# Substitutions in a minibinder against a Pasteurella multocida outer membrane protein

The target is the 24 kDa outer membrane protein of Pasteurella multocida.

Target sequence: IGNNNLIGVGVSAGNSIYQVKKKTAVEPFLMLDLSFGNFYMRGAAGLSELGYQHVFTPSFSTSLFLSPFDGAPIKRKDLKPGYDSIQDRKTQVAVGLGLDYDLSDLFNLPNTNISLEMKKGRRGFNSDITLTRTFMLTDKLSISPSFGLSYYSAKYTNYYFGIKKAELNKTKLKSVYHPKKAYSGHIALNSHYAITDHIGMGLSFSWETYSKAIKKSPIVKRSGEISSALNFYYMF

Starting binder sequence: MTSEEDEEEFFKEMAEIYDEAEKDDDDDDEEEVVEAMAKLFKKFVTDGDAAKAVELFVKLFFEM

Predicted starting complex, target first:
């Protein structure tokens, strides 16, 4: 029986690749990680997935899910003057397929997992492959470095980072932009500490860097983002 | 719970949420999507603690 359910709260701080007014955004967030049989509902910074998991072997599982807030949203009100003539970029509800493979037995890599996610919604397709290894430093403290690559279809990049004729102005947005497909790389370090049998805390750091098609968008200021988060959760 | 019938119904309702989001995205309210997903999860989760956690999560989400 796996009673690894949790609900929690946290605060994150990070920057944006967009031409935003605020250098650093600080946001509260909720955490949820629930499963009942094959059904699950998961969120690390809001609600990330609601889905169905199927375990084929002890090392291999798949999932089919909805992701309600997928994408790279930005509101015009948060952009600097001269960039605020754009329409809002909204999240998408995406349907996704996940593949998870534990590398411990076949490749003799303990506590090491590779995950693939593929998602599609109104704003376009994106996918991610991530390698994570977990180190149990004590019976209460774990650290999980991860490394991954993401792909973004041309439809996705055009919606979020493209510039349409209607969005042009006389200041910063003088010509249309129609990016092609793009990629990103990301690294994260997540740590967790069990304060009691039922209460834990987490500390997270991440860095993501985006390829040329995204970086060259007129509404993008930088090629990468850094974020950190502190959270507390109840395990039951 | 019967896994095959529950599985089929879950995927059917999942698809309905996706289809609604594709149609009404201009009028989409984040609260409506969260509520629909929470209702779907709770339909197949009859255990009290998990259902209560979903209810608390949704309540807190709407207050943030």
């Amino acid at each position: 029986i796996g009673n690894n359910n949790l609900i929690g709260v946290g605060v994150s701080a990070g920057n944006s690749i967009y031409q935003v007014k605020k250098k650093t955004a600080v946001e509260p967030f909720l955490m949820l990680d629930l499963s009942f049989g094959n059904f699950y509902m998961r969120g690390a910074a809001g609600l990330s997935e609601l889905g169905y998991q199927h375990v084929f072997t002890p090392s291999f599982s798949t999932s089919l899910f909805l992701s309600p807030f997928d994408g790279a949203p930005i509101k015009r009100k948060d952009l600097k003057p001269g960039y605020d003539s754009i329409q809002d970029r909204k999240t998408q509800v995406a349907v996704g397929l996940g593949l998870d493979y534990d590398l411990s037995d076949l490749f003799n890599l303990p506590n090491t997992n590779i995950s693939l996610e593929m998602k599609k919604g109104r704003r376009g397709f994106n996918s991610d492959i991530t390698l994570t290894r977990t180190f149990m430093l004590t019976d209460k403290l774990s650290i999980s470095p991860s490394f991954g690559l993401s792909y973004y279809s041309a439809k996705y990049t055009n919606y979020y980072f493209g510039i349409k004729k209607a969005e042009l102005n006389k200041t910063k947005l003088k010509s249309v932009y129609h990016p092609k497909k793009a990629y990103s790389g990301h690294i994260a370090l997540n740590s967790h500490y069990a304060i009691t049998d039922h209460i834990g805390m987490g500390l997270s750091f991440s860095w993501e860097t985006y390829s040329k098609a995204i970086k060259k968008s007129p509404i993008v200021k930088r090629s990468g983002e850094i974020s950190s988060a502190l959270n507390f959760y109840y395990m039951f | 719970m019967t896994s095959e019938e529950d599985e089929e119904e879950f995927f059917k309702e999942m698809a309905e949420i996706y289809d609604e989001a594709e149609k009404d995205d201009d009028d989409d309210d984040e609260e409506e999507v969260v509520e629909a997903m929470a209702k779907l999860f709770k339909k197949f989760v009859t255990d009290g603690d998990a259902a209560k956690a979903v209810e608390l999560f949704v309540k807190l989400f709407f207050e943030m």

Every structure and binding outcome here is computed rather than measured.

## Candidate 1

Predicted affinity following M37L + V45R + A50Y + A53V turns out far lower than for the starting design, which remains the baseline. Binder M37, in helix 2, originally sits against target L47, L50, L66 and P68, and binder V45 touches target F36. The variant cannot be placed reliably, so there are no new contacts to show which substitution is responsible.

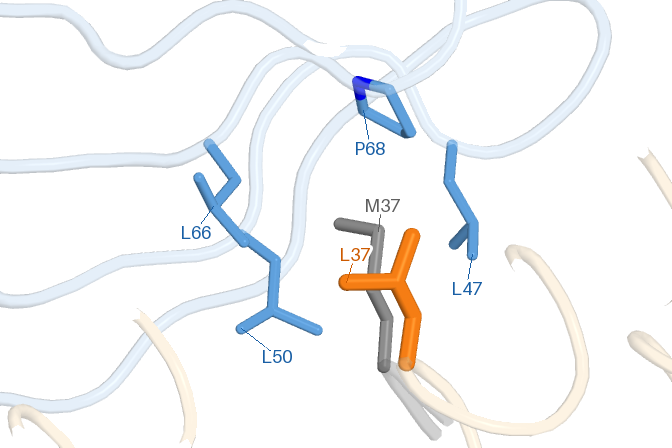
M37L beside target L47, L50, L66 and P68, with the old side chain gray, the new one orange and target residues blue. These views use one predicted model apiece and draw its polar contacts as dashes; the discussion ignores those that don't recur across predictions.

## Candidate 2

The M37D + F57L variant's affinity is estimated to be far below the baseline's, and no dependable binding mode emerges. Aspartate brings a charge to methionine's hydrophobic site, while leucine removes the helix 3 ring that meets target L30, M31, L32 and L47. Either could be costly, and neither is kept.

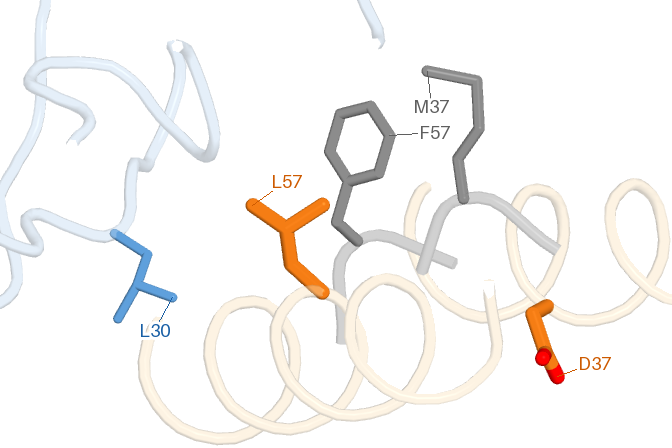
F57L and M37D with target L30, the old binder superimposed on the new pose.

## Candidate 3

For E7Q + F57Y, predicted binding is higher, and this becomes the baseline. In helix 1, binder Q7 hydrogen-bonds to target Y52 just as glutamate does. Binder Y57 still lies against target L30 and L32 and adds a hydrogen bond to the backbone of target L47. Keeping the ring while gaining a polar anchor plausibly helps, although the two substitutions are not tested separately.

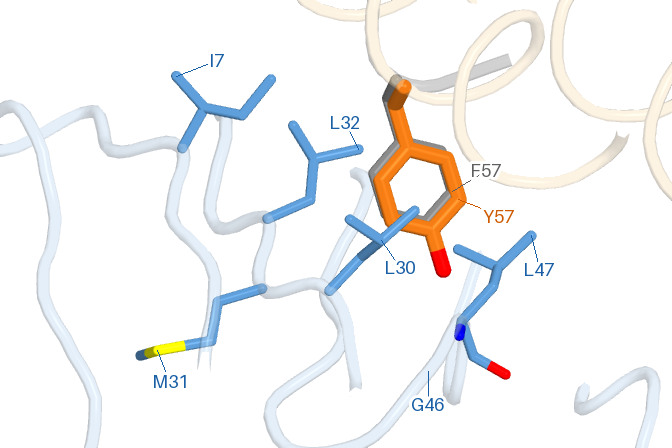
F57Y among target L30, M31, L32, G46 and L47.

## Candidate 4

The binder with E22Q + V45T is a stronger predicted hit than the baseline and replaces it. In helix 1, Q22 keeps the hydrogen bonds with target R122 and adds one to the backbone of target V93. An amide can both donate and accept, which may suit exposed backbone better than a carboxylate. In the binder's loop, T45 stays on target F36 and T46 joins it, so either site could contribute.

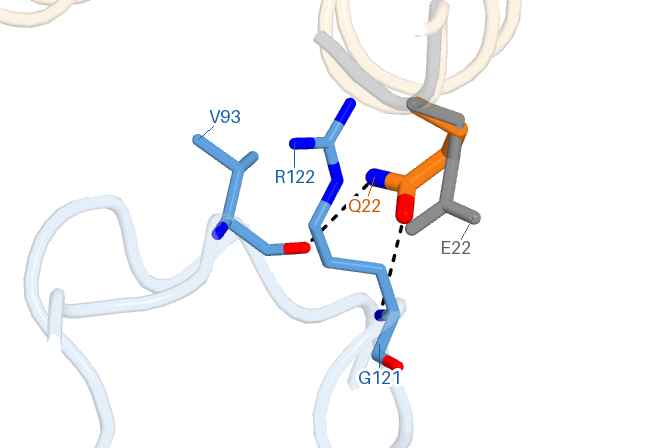
E22Q beside target V93, G121 and R122.

## Candidate 5

With M37H + T45I included, the binder is expected to fall far short of the baseline, so both are dropped. Its placement is too uncertain to read contacts from. Isoleucine resembles the valine that originally touches target F36, which makes polar histidine in methionine's leucine-lined site the likelier culprit.

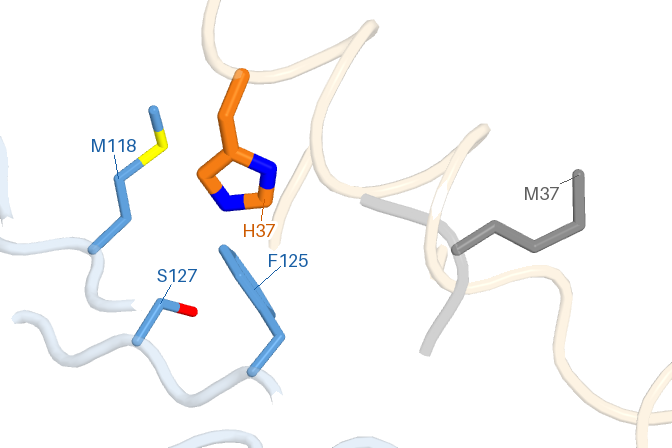
M37H with target M118, F125 and S127, the old binder overlaid on the new pose.

## Candidate 6

Modelled affinity following E30L + T46M + D47W + Y57A turns out far lower, and the baseline stands. Binder A57 reaches only target L30, losing target L32 and the hydrogen bond to target L47. Binder M46 leaves target F36, although binder L30 and W47 both broaden their contacts. Removing the tyrosine ring probably outweighs those additions.

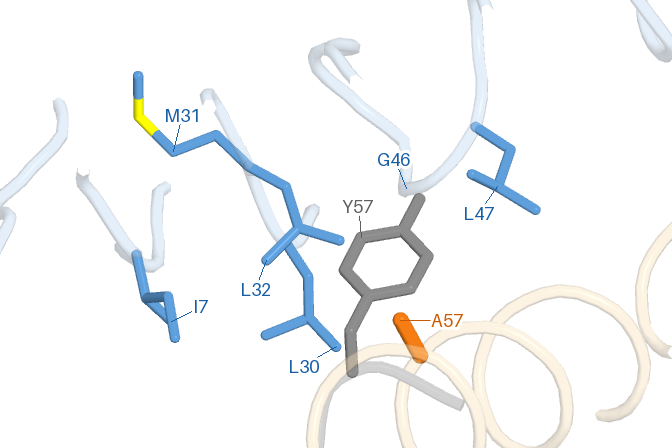
Y57A among target L30, M31, L32 and L47.

## Candidate 7

For T2N + F61L, computed binding is steady, so the baseline stays. Near the binder's N terminus, N2 retains the hydrogen bond to target N38. In helix 3, L61 touches target L30 as well as F69, suggesting that a ring is optional here. Binder Y57 loses its hydrogen bond without an evident net cost, a reason not to overrate that bond.

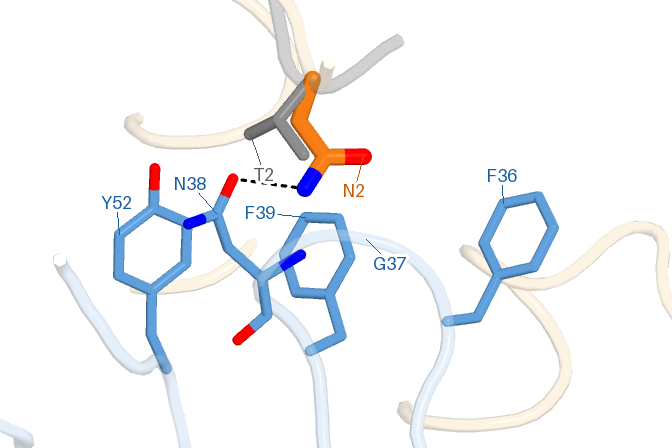
T2N near target N38, F39 and Y52.

## Candidate 8

The T2N + A38K variant's affinity is estimated to be close to the baseline's, and neither substitution is adopted. Binder N2 again holds target N38 and F39 while letting go of target Y52. Position 38 in helix 2 only grazes target M41 as either alanine or lysine, which may be why the charge is tolerated.

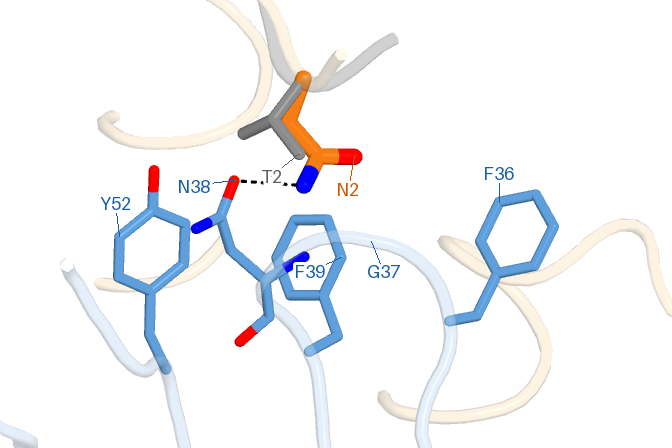
T2N alongside target F36, G37, N38 and F39.

## Candidate 9

The binder with K23R + T46Y + A50M + Y57S is a weaker predicted hit than the baseline and is set aside. Binder R23 gains a hydrogen bond through its backbone to target R122, Y46 stays on target F36, and M50 settles against target N5 and L34. However, binder S57 loses target L47. Serine offers a hydroxyl, but presumably lacks the reach and surface of tyrosine.

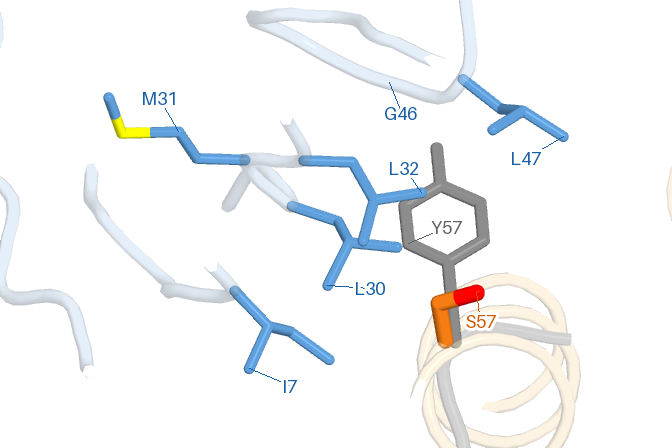
Y57S among target L30, L32, G46 and L47.

## Candidate 10

With D25Q + D49W included, the binder is expected to underperform the baseline, which is retained. Binder position 25, in a loop, remains marginal near target R122, and W49 in helix 3 meets target F236 just as aspartate does. Elsewhere, binder M37 loses its contact with target L47 and Y57 loses its hydrogen bond to it. Candidate 7 tolerates those same losses, so the contacts leave this decline unexplained.

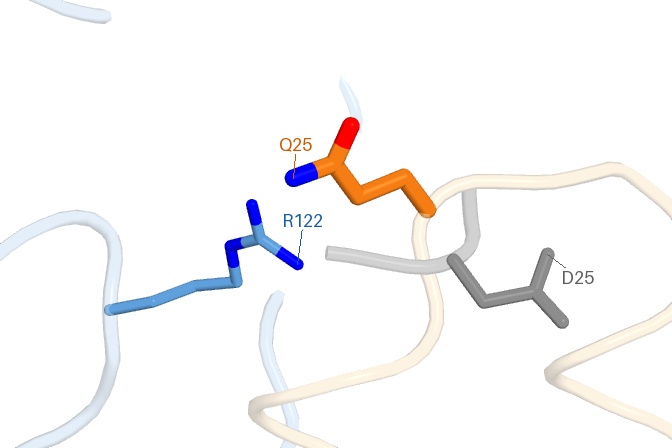
D25Q next to target R122.

## Candidate 11

Predicted affinity following Y18H + L60M turns out lower, and the pair is discarded. The partners do not change: binder H18 in helix 1 meets target L66, A94 and V95, and M60 in helix 3 meets target L30. A smaller, more polar ring may cover the nonpolar patch less well, but the contacts alone do not show why.

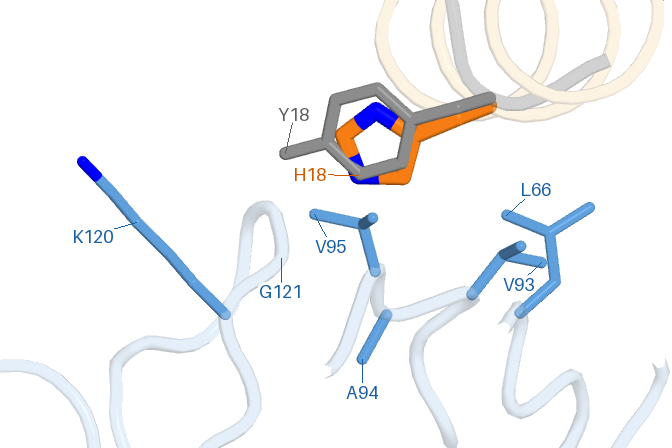
Y18H against target L66, A94 and V95.

## Candidate 12

The Y18V + A38I variant's affinity is estimated to be far below the baseline's, so it goes no further. Binder V18 keeps target L66 but loses A94 and V95, and nearby binder Q22 loses its hydrogen bonds to the backbone of target V93 and R122. Binder I38 makes firmer contact with target M41. The likelier problem is valine, which seems too short to fill the space tyrosine occupies.

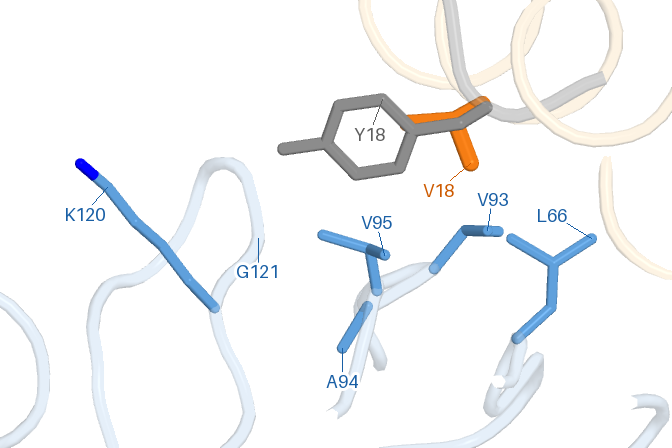
Y18V with target L66, V93, A94 and V95.

## Candidate 13

For D6Y + F11W, modelled binding is lower, and the baseline holds. Both sit in helix 1, where Y6 now rests on target F39 and W11 keeps target Y52 and L64. Meanwhile, binder T2 loses target N38, F39 and Y52. The larger rings may crowd out the N terminus, though neither can be singled out.

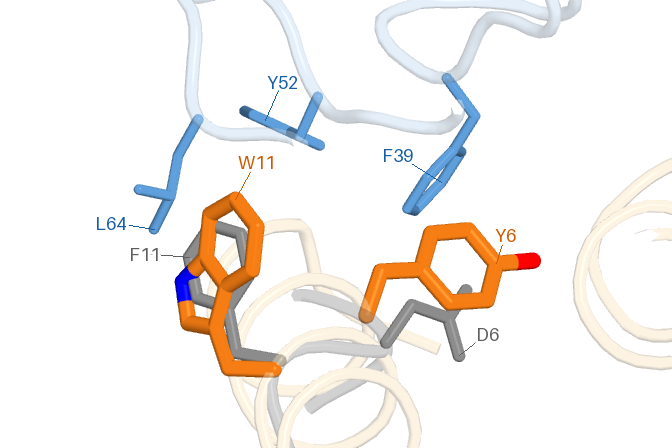
F11W and D6Y beside target F39, Y52 and L64.

## Candidate 14

The binder with M1S + E30L + V54A + F61L is a stronger predicted hit, and all four substitutions enter the baseline. Binder L30 in helix 2 covers target P68 as well as F69, a nonpolar patch that should suit leucine better than glutamate. Binder L61 spans target L30 and F69, A54 eases away from target M41, and S1 has no persistent partner. Since F61L is part of a neutral pair in candidate 7, E30L is a plausible contributor, but it is not isolated.

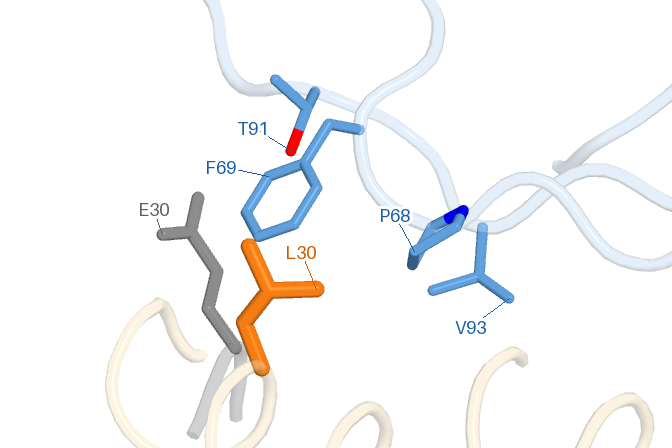
E30L near target P68, F69, T91 and V93.

## Candidate 15

With T2N + F11L included, the binder is expected to track the new baseline closely, and the pair is not carried forward. Binder N2 gives up the hydrogen bond to target N38, while L11 keeps target Y52 but loses L64. This end of the interface seems to tolerate some trimming, perhaps helped by gains elsewhere, such as binder Y57 reaching target M41.

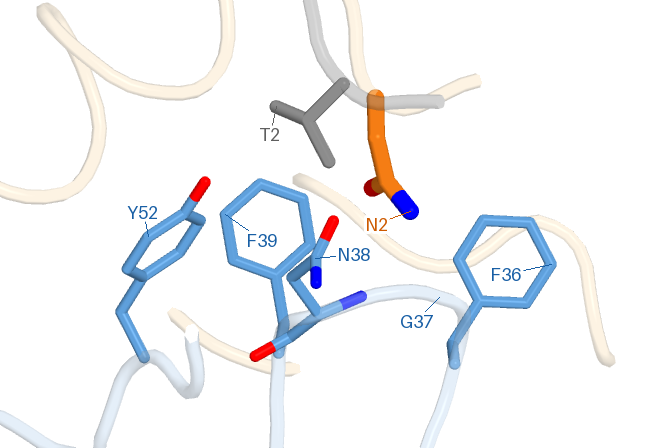
T2N with target G37, N38, F39 and Y52.

## Candidate 16

Computed affinity following T2N + V33T + D49E + L56T turns out essentially unchanged, leaving the baseline in place. Binder N2 hydrogen-bonds to target N38, T33 stays on target V93, and E49 stays on target F236. Binder T56 gives up only a glancing contact with target I7. These changes are conservative in shape or peripheral, which probably explains the tolerance.

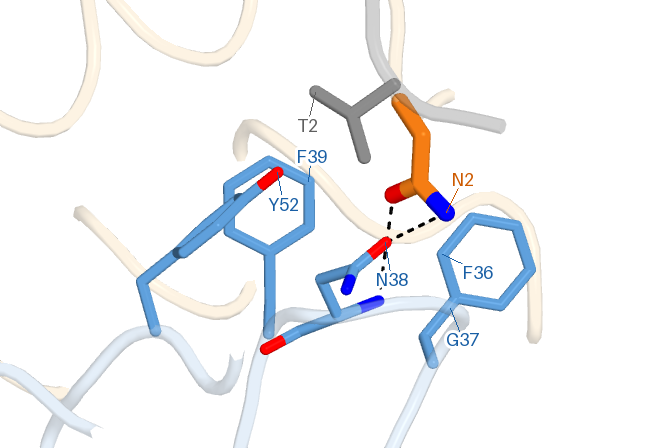
T2N beside target F36, G37 and N38.

## Candidate 17

The M14R + Q22E + T45I + M64Y variant's affinity is estimated to be far below the baseline's, and it is rejected. No trustworthy complex is predicted. In the baseline, binder M14 in helix 1 lies across target L64, F65 and L66, an unfavorable setting for arginine's charge. Q22E also undoes part of candidate 4, so several substitutions may share the blame.

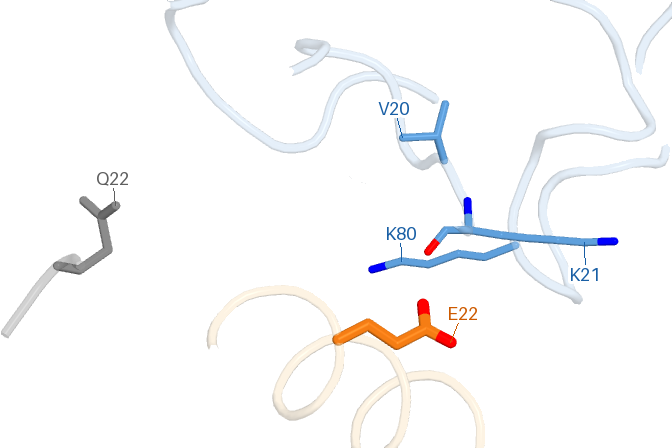
Q22E with target V20, K21 and K80, the old binder aligned onto the new pose.

## Candidate 18

For D26S + T46S, predicted binding is steady, and the baseline is kept. Both are binder loop positions. S26 only brushes target K90, like the aspartate it replaces, and S46 still touches target F36. Neither the charge at 26 nor the methyl group at 46 appears to matter much.

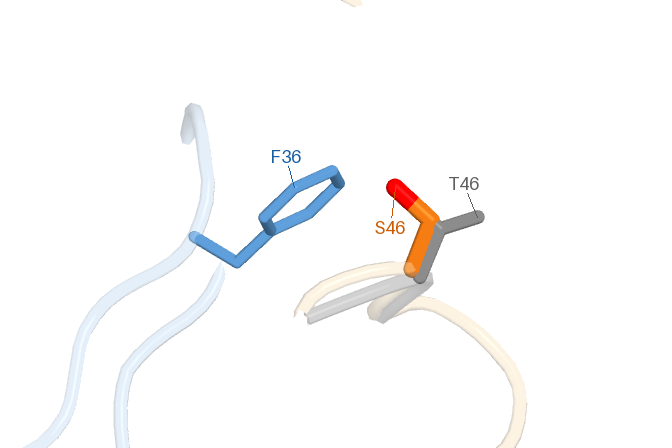
T46S next to target F36.

## Candidate 19

The binder with F11M + Y18V + L30S + D49L is a far weaker predicted hit than the baseline and is not adopted. Binder M11 and L49 keep their partners, and S30 adds a hydrogen bond to the backbone of target P68. Along helix 1, however, V18 loses target A94, M14 loses target L64, and A21 loses target V93. As in candidate 12, shortening position 18 is a suspect, though removing leucine at 30 may also cost.

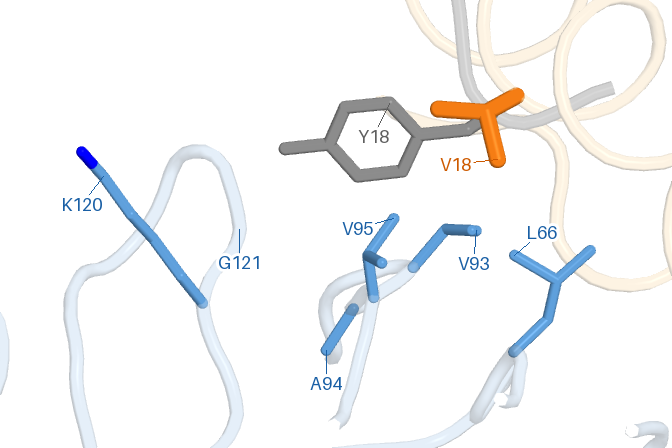
Y18V near target L66, A94 and V95.

## The resulting design

The best design is candidate 14, predicted to bind far better than the start. It carries M1S + E7Q + E22Q + E30L + V45T + V54A + F57Y + F61L.

Final sequence: STSEEDQEEFFKEMAEIYDEAQKDDDDDDLEEVVEAMAKLFKKFTTDGDAAKAAELYVKLLFEM

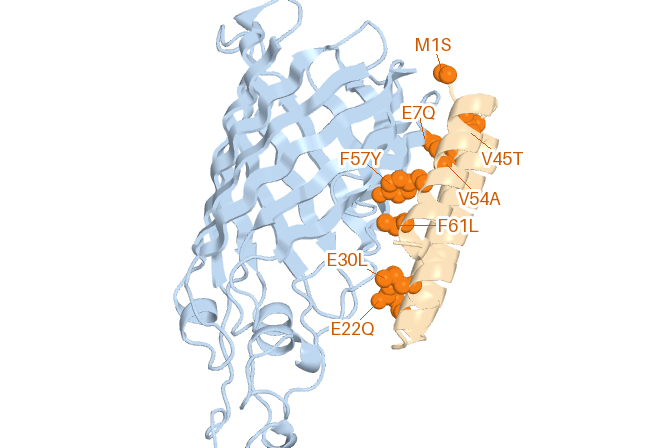
The whole final complex, with the target pale blue, the binder pale orange and side chains that differ from the start as orange spheres.

## What this target wants from a binder

The predictions favor broad hydrophobic coverage of the target's strands. Binder M14 and M37 lie around target L66, Y18 extends to target A94 and V95, and Y57 covers target L30 through L32. Binder F10, F41 and F44 cluster around target F39, although no candidate varies them.

Because substitutions always arrive in groups, individual preferences are inferences. The favored binder has methionine at 14 and 37, tyrosine at 18 and 57, and leucine at 30 against target P68 and F69. Hydrogen bonds to the target's backbone supplement this packing, from binder Q22 to target V93 and R122 and from binder Y57 to target G46 and L47. Binder positions 2, 26, 38 and 56 appear more forgiving.

The predictions argue against charged or polar residues at binder positions 14 and 37, smaller side chains at 18 and 57, and extra bulk at 6 and 11 together. They favor preserving the central packing over trading it for new contacts at the edge.